The target is a DUF2459 domain-containing protein from an unclassified Pseudomonas. Its site combines strands available for backbone pairing with a largely hydrophobic set of helical surfaces, bordered by charged residues and loops.

Target sequence: MFRVEFGWGDEDFYRAPQATLSPALRALFGSTATVLHAVKIDADPRRRFAASEVIEVRVTEDGYRRLLAFVAGTFTHSATGTLVVLGPGLYGESRFYQAEGRYSLFYTCNTWVAEALAASNCPMSPAAVITAGNLMSQLRRATGGGASCLATR

Starting minibinder, 65 residues: MSLERRTLVEYLVALLMGEDDPGIWRAFVRQIRRPASDGEKVIAVRVPRDADPRRRRRRAVLILP

A model of the two together, with the target as the first chain:
Amino acid sequence: MFRVEFGWGDEDFYRAPQATLSPALRALFGSTATVLHAVKIDADPRRRFAASEVIEVRVTEDGYRRLLAFVAGTFTHSATGTLVVLGPGLYGESRFYQAEGRYSLFYTCNTWVAEALAASNCPMSPAAVITAGNLMSQLRRATGGGASCLATR
Amino acid sequence: MSLERRTLVEYLVALLMGEDDPGIWRAFVRQIRRPASDGEKVIAVRVPRDADPRRRRRRAVLILP
Repeated sequence: MFRVEFGWGDEDFYRAPQATLSPALRALFGSTATVLHAVKIDADPRRRFAASEVIEVRVTEDGYRRLLAFVAGTFTHSATGTLVVLGPGLYGESRFYQAEGRYSLFYTCNTWVAEALAASNCPMSPAAVITAGNLMSQLRRATGGGASCLATR
Repeated sequence: MSLERRTLVEYLVALLMGEDDPGIWRAFVRQIRRPASDGEKVIAVRVPRDADPRRRRRRAVLILP
């Protein structure tokens, strides 16, 4: 059973080996490239990522396909139609890809996740999501604490 | 009844394994655009636990089945 993890963010922040102020300052004041980090997962996410909170969300098959379309649209394509691989990822079997969109004070990696959830018919307000805390608060409200977005049609 | 040879996530895994083939990408997009069957999926949102309150860079990620 396979799963794929996707994260989106500023190339300098995401691919830098350290948490530094320099990439943060550059993201605030300059044009920044963005990336997708894709990780192949061959085990239960709760077992693989014990140091993380993992919230499962039930969506309709239609919602799932809409979410996949959103993720697919985030990849940049070369002139020949291939994905643009930037190099190995941070952990596991993973890669960084060039991505569409710009990281800013008003659009972060957490905003991107909220948009993906909104695309899957979860009642999210992505513009109000900057931090992981903002995201989790909206997600708990959207699912009624039950981790389900099946009410949308 | 689905007659597909690969699930949507299997197409994504093929792309991640270095099979950088526009044909695999086109097949994936084609599958996304097909009419959805009835049913549901369980996706996940993963956030690293906050072990350092000074780290405002907690990054949420999606996990897709």

The binder has two helices followed by two strands. Its first strand pairs with target residues Glu53 to Val59, and its second with target Val4 and Phe6. All structures and outcomes here are computed by a structure prediction model, not measured, and real binding may differ. Mutations are in the binder, and each mutant is compared with the parent sequence, the best design up to that point.

Mutant p.Ser37Asn + p.Val45His + p.Pro48Tyr is a poorer predicted binder and is discarded. In the first strand, binder Val45 sits against target Val113, Leu117 and Leu139. Histidine keeps the backbone pairing but loses target Val113 and Leu117, suggesting that a polar ring suits this hydrophobic patch badly. Binder positions 37 and 48 remain peripheral.

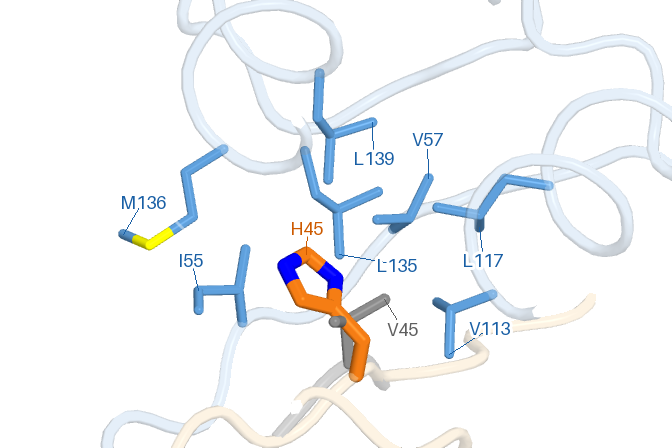
Close-up of p.Val45His, with the old side chain gray, the new one orange, and target residues including Val113, Leu117 and Leu139 blue. The close-ups each come from a single predicted structure, whose polar contacts are dashed; only those that persist from model to model count as bonds in the text.

With p.Glu19Asn + p.Val61Thr + p.Leu64Ile, the modelled interface improves, and this mutant becomes the parent sequence. In the second strand, binder Thr61 preserves valine's branched shape and contacts while adding a hydrogen bond to target Glu5. Binder Ile64 retains target Phe6 and Leu67 and also reaches target Tyr64 and Leu68. Either strand-favoring residue could contribute, whereas binder loop position 19 has no steady contact before or after.

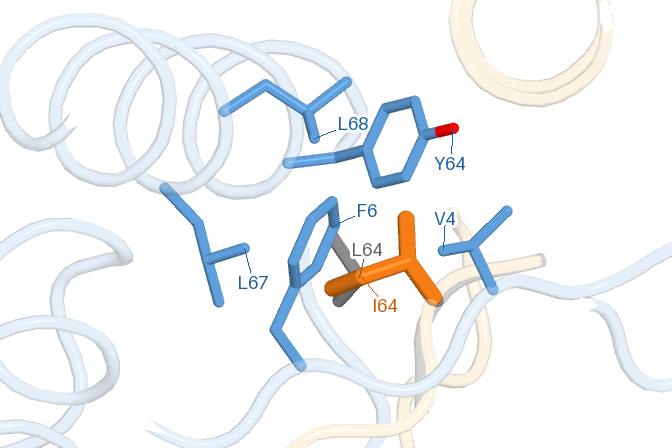
Mutation p.Leu64Ile among target Val4, Phe6, Tyr64, Leu67 and Leu68.

Mutant p.Leu8Phe + p.Glu10Leu gives a large predicted loss and is dropped. In the first helix, binder Leu8 lies against target Tyr64, Arg65 and Leu68, of which phenylalanine retains only Leu68. The rigid ring may fit poorly here. Binder position 10 stays off the interface, though an indirect effect is possible.

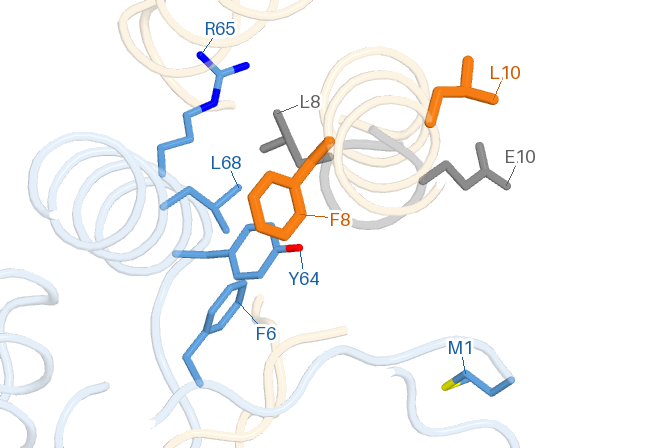
Mutations p.Leu8Phe + p.Glu10Leu with target Tyr64, Arg65 and Leu68.

Mutant p.Leu16Ile + p.Ile32Leu gives a predicted gain and becomes the parent sequence. At the end of the first helix, binder Ile16 keeps target Ala38 and Ser94, gives up target Val39, Lys40 and Arg95, and picks up target Val4. In the second helix, binder Leu32 keeps target Leu68 and Ala69 and adds packing and a backbone hydrogen bond with target Arg65. Both mutations only move a side-chain branch, so better shape matching is plausible, but their contributions cannot be separated.

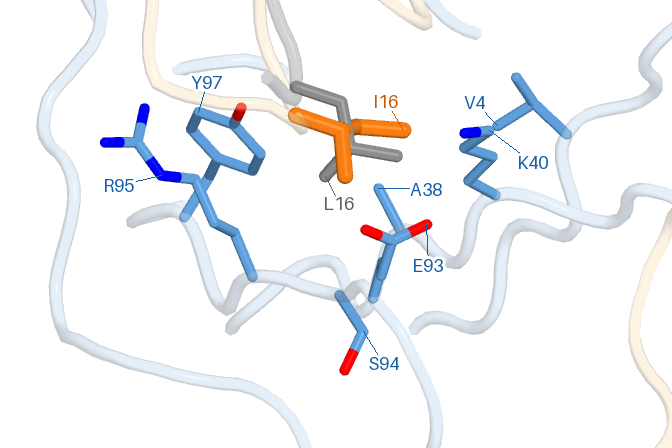
Mutation p.Leu16Ile with target Val4, Ala38, Lys40 and Ser94.

The modelled interface is essentially unchanged by p.Leu8Ile + p.Val13Ile + p.Ala44Ile, so the parent sequence stays. In the first helix, binder Ile8 loses target Arg65, while binder Ile13 adds target Val4. Binder strand position 44 shifts from target Glu56 to Pro45 and Val54. These aliphatic exchanges are either tolerated or offset one another.

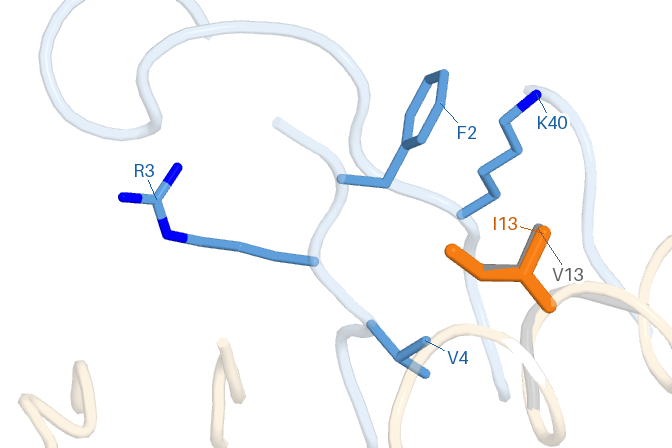
Mutation p.Val13Ile beside target Phe2, Arg3, Val4 and Lys40.

Mutant p.Ile16Met + p.Ala36Arg + p.Gly39Pro is a much poorer predicted binder and is not kept. In the loop before the first strand, binder Gly39 makes a backbone hydrogen bond with target Glu61. Proline, which is constrained and lacks an amide hydrogen, loses it, and binder Arg36 loses target Asp62. Binder Met16 reaches further across the target, but its neighbor Leu15 no longer bonds to target Arg95 and Tyr97. Either region could account for the loss.

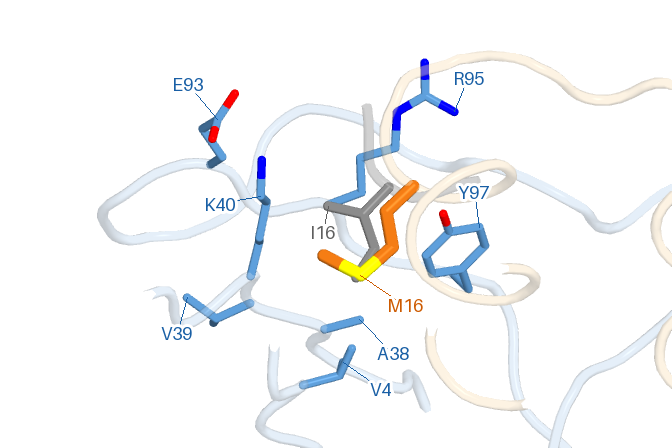
Mutation p.Ile16Met with target Val4, Ala38, Val39, Lys40 and Arg95.

With p.Val9Ser + p.Leu32Gln, the modelled interface deteriorates sharply, and the parent sequence is retained. Binder Val9, in the first helix, rests on target Arg3 and Val4, whereas serine only grazes the surface. Binder Gln32 gains a hydrogen bond to the backbone of target Ala69 but loses target Arg65. Polar side chains probably replace the hydrophobic packing poorly at one or both positions.

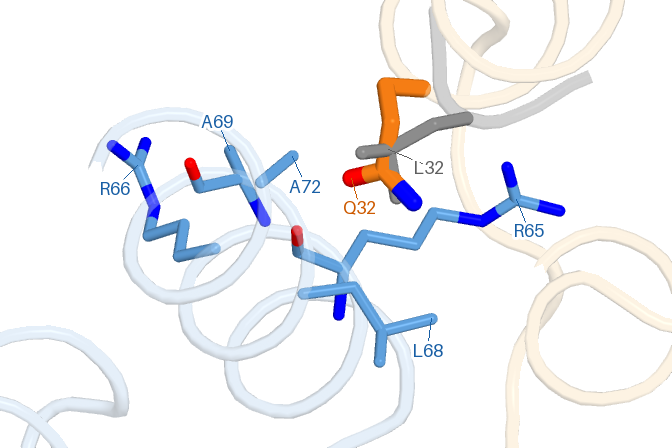
Mutation p.Leu32Gln beside target Arg65, Leu68 and Ala69.

Mutant p.Arg34Lys + p.Ala36Ser + p.Lys41Leu brings no clear predicted change and is not adopted. Binder Leu41, in the first strand, forfeits lysine's salt bridge to target Glu61 but preserves the backbone pairing with target Val59. In the preceding loop, binder Ser36 and Ser37 gain hydrogen bonds to target Asp62 and Glu61, respectively, which may compensate. Binder position 34 remains marginal.

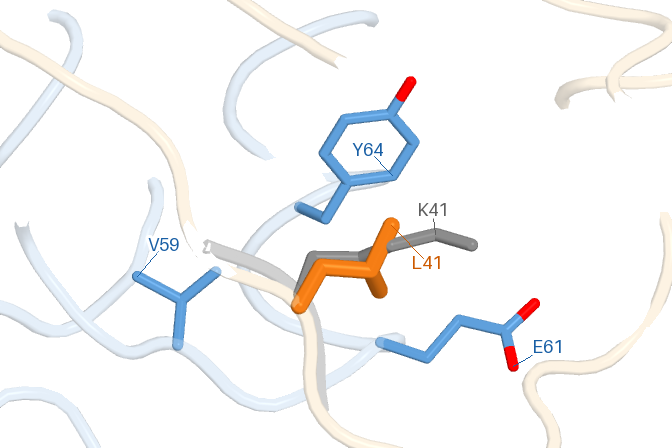
Mutation p.Lys41Leu with target Val59, Glu61 and Tyr64.

Mutant p.Leu15Trp + p.Gly18Gln + p.Thr61Glu shows a large predicted loss and is set aside. Binder Glu61 replaces a hydrogen bond to target Glu5 with a close approach of negative charges, a likely penalty despite new bonds to target Tyr14 and Tyr91. In the first helix, binder Trp15 meets target Ala72, Phe75, His77 and Leu83, but the backbone bonds to target Arg95 and Tyr97 disappear. Binder Gln18 finds no steady partner.

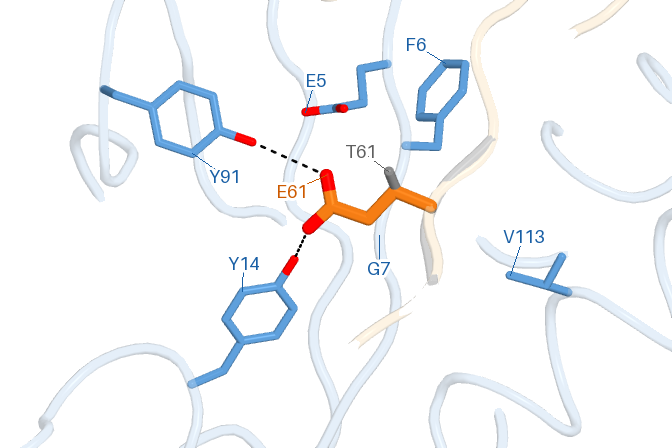
Mutation p.Thr61Glu with target Glu5, Tyr14 and Tyr91.

For p.Val13Arg + p.Ile64Tyr + p.Pro65Glu, the modelled interface deteriorates markedly, and the mutant is discarded. The contacts do not readily explain this. Binder Arg13 and Glu65 form salt bridges with target Asp42 and Arg3, respectively, and the new tyrosine keeps its strand pairing while adding target Leu67 and Val71. Possible costs are the arginine's proximity to target Lys40 and a bulky phenol in hydrophobic surroundings.

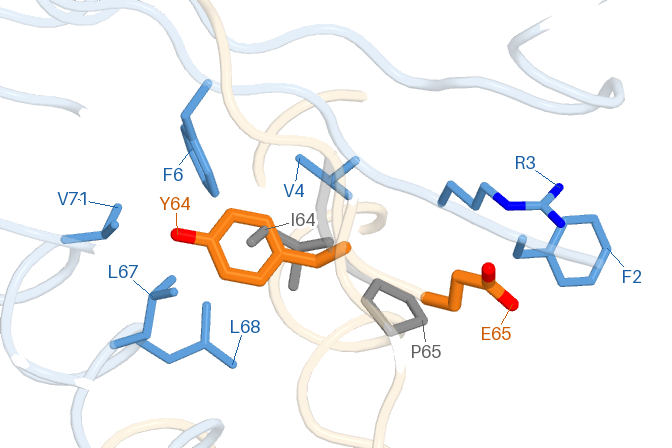
Mutations p.Ile64Tyr + p.Pro65Glu with target Arg3, Phe6, Leu67, Leu68 and Val71.

Mutant p.Ile16His + p.Leu32Phe + p.Val47Ala is a far poorer predicted binder and is not carried forward. Binder His16 loses target Ala38 and Ser94 and scarcely reaches target Val4. Binder Phe32 trades target Arg65 and Ala69 for target Tyr64. Because binder Ala47 preserves both its strand pairing and its contact with target Met136, the helical mutations are the likelier causes.

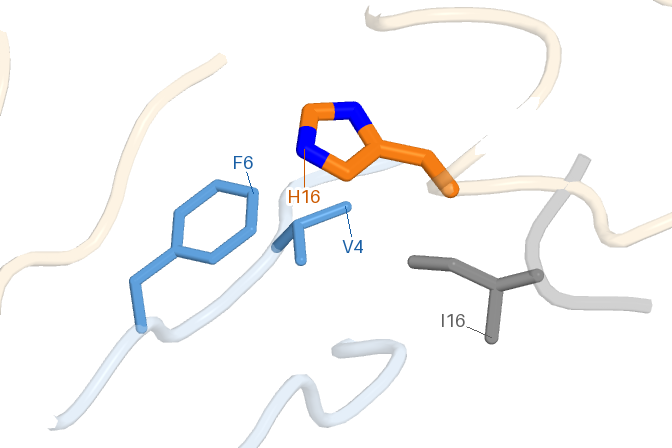
Mutation p.Ile16His near target Val4 and Phe6, with the old binder superimposed on the new pose.

With p.Pro48Met + p.Arg49Leu, predicted binding is about level, and the parent sequence stands. Binder position 48 stays at the fringe. In the adjoining loop, binder Arg49 engages target Ala50, Ala51 and Ser52, whereas leucine has no lasting contact. This edge of the interface therefore appears to contribute little.

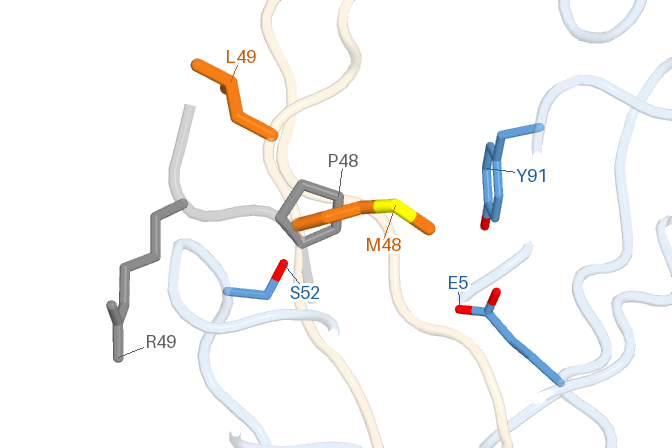
Mutations p.Pro48Met + p.Arg49Leu near target Glu5, Ser52 and Tyr91, with the old binder superimposed on the new pose.

Mutant p.Glu40Asp + p.Arg49Leu is also neutral in the prediction and is not adopted. The shorter binder Asp40, in the first strand, still touches target Arg58 and Leu150 but loses the salt bridge to the arginine. Here binder Leu49 keeps the backbone bond with target Ala51. Neither the salt bridge nor the binder Arg49 side chain seems essential.

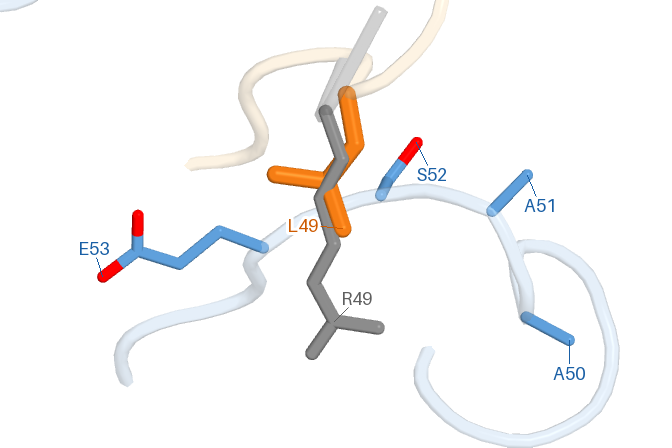
Mutation p.Arg49Leu beside target Ala50, Ala51, Ser52 and Glu53.

Mutant p.Leu8Asp + p.Lys41Trp produces a large predicted loss and is dropped. Binder Asp8 loses leucine's contacts with target Arg65 and Leu68, while binder Trp41 keeps its strand pairing but lacks the salt bridge to target Glu61. The neutral mutant carrying p.Lys41Leu also lacks that bridge, which points toward the short, charged aspartate, although tryptophan's bulk may matter too.

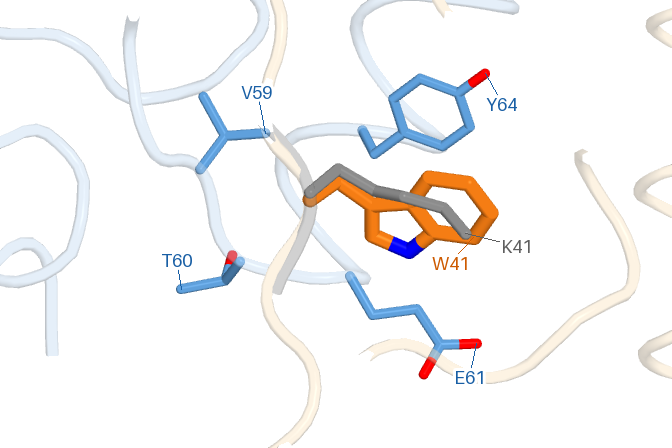
Mutation p.Lys41Trp with target Val59, Glu61 and Tyr64.

With p.Leu15Val + p.Met17Asn + p.Ile43His, the modelled interface deteriorates greatly, leaving the parent sequence in place. Binder His43, in the first strand, stays paired with target Val57 but puts a polar ring against target Val59 and Leu67. Binder Val15 loses the backbone bonds to target Arg95 and Tyr97, and binder Asn17 loses target Lys40. The salt bridge from binder Asp20 to target Arg95 also disappears, so both buried polarity and a loosened helix end are plausible causes.

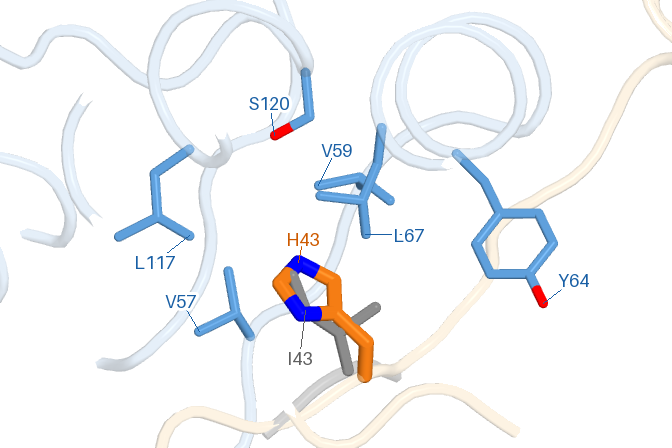
Mutation p.Ile43His among target Val57, Val59, Tyr64 and Leu67.

Mutant p.Ile16Phe + p.Ile43Arg + p.Pro65Ile is a much poorer predicted binder and is discarded. Binder Arg43 forms a salt bridge with target Glu56, but approaches the like charge of target Arg58 and loses both packing and backbone pairing with target Val57. Binder Phe16 exchanges target Ala38 and Ser94 for target Phe6 and Tyr97, while binder Ile65 shifts its packing from target Tyr64 to Arg3. The interrupted strand pairing probably contributes.

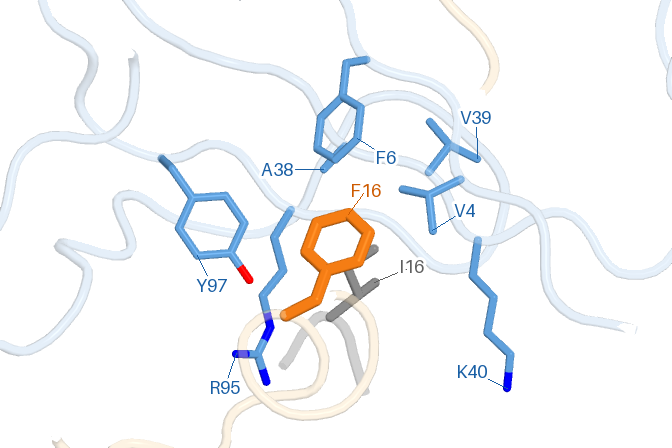
Mutation p.Ile16Phe with target Val4, Phe6, Ala38 and Tyr97.

The best design overall carries p.Leu16Ile + p.Glu19Asn + p.Ile32Leu + p.Val61Thr + p.Leu64Ile. It is a far better predicted binder than the starting design, and its interface is modelled with confidence.

Final sequence: MSLERRTLVEYLVALIMGNDDPGIWRAFVRQLRRPASDGEKVIAVRVPRDADPRRRRRRATLIIP

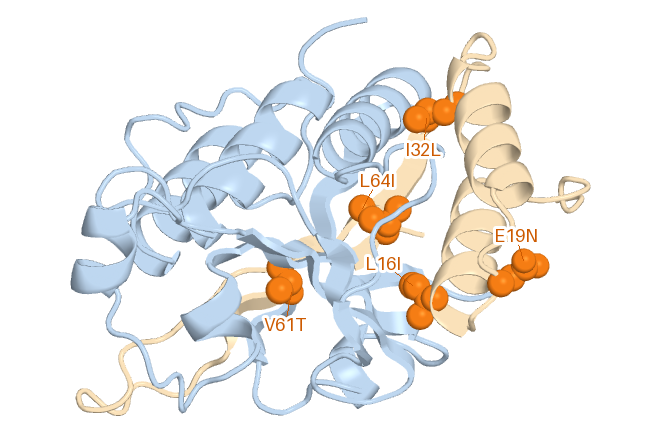
The final complex, with the target pale blue, the binder pale orange, and side chains that differ from the start as orange spheres.

The predictions favor a binder that pairs its backbone with the target's strands and fills the adjacent hydrophobic surfaces with moderately sized aliphatic side chains. In the binder's strands, this means Ile43, Val45, Leu62 and Ile64, with flexible Gly39 leading in and uncharged Thr61 hydrogen bonding to target Glu5. In its helices, it means leucine or isoleucine at position 8, Val9, valine or isoleucine at 13, Leu15, Ile16 and Leu32. Binder Trp25 and Arg46 also make extensive contacts, although, like Leu62, they are untested. Binder positions 40, 48 and 49 appear more permissive.

Because every mutant combines mutations, these preferences are inferences. The predictions disfavor polar or charged replacements at binder positions 8, 9, 13, 16, 32, 43 and 45, and aromatic rings at 8, 16, 32 and 64. They also argue against proline at binder position 39, a negative charge beside target Glu5, and new salt bridges gained at the expense of backbone pairing or hydrophobic fit.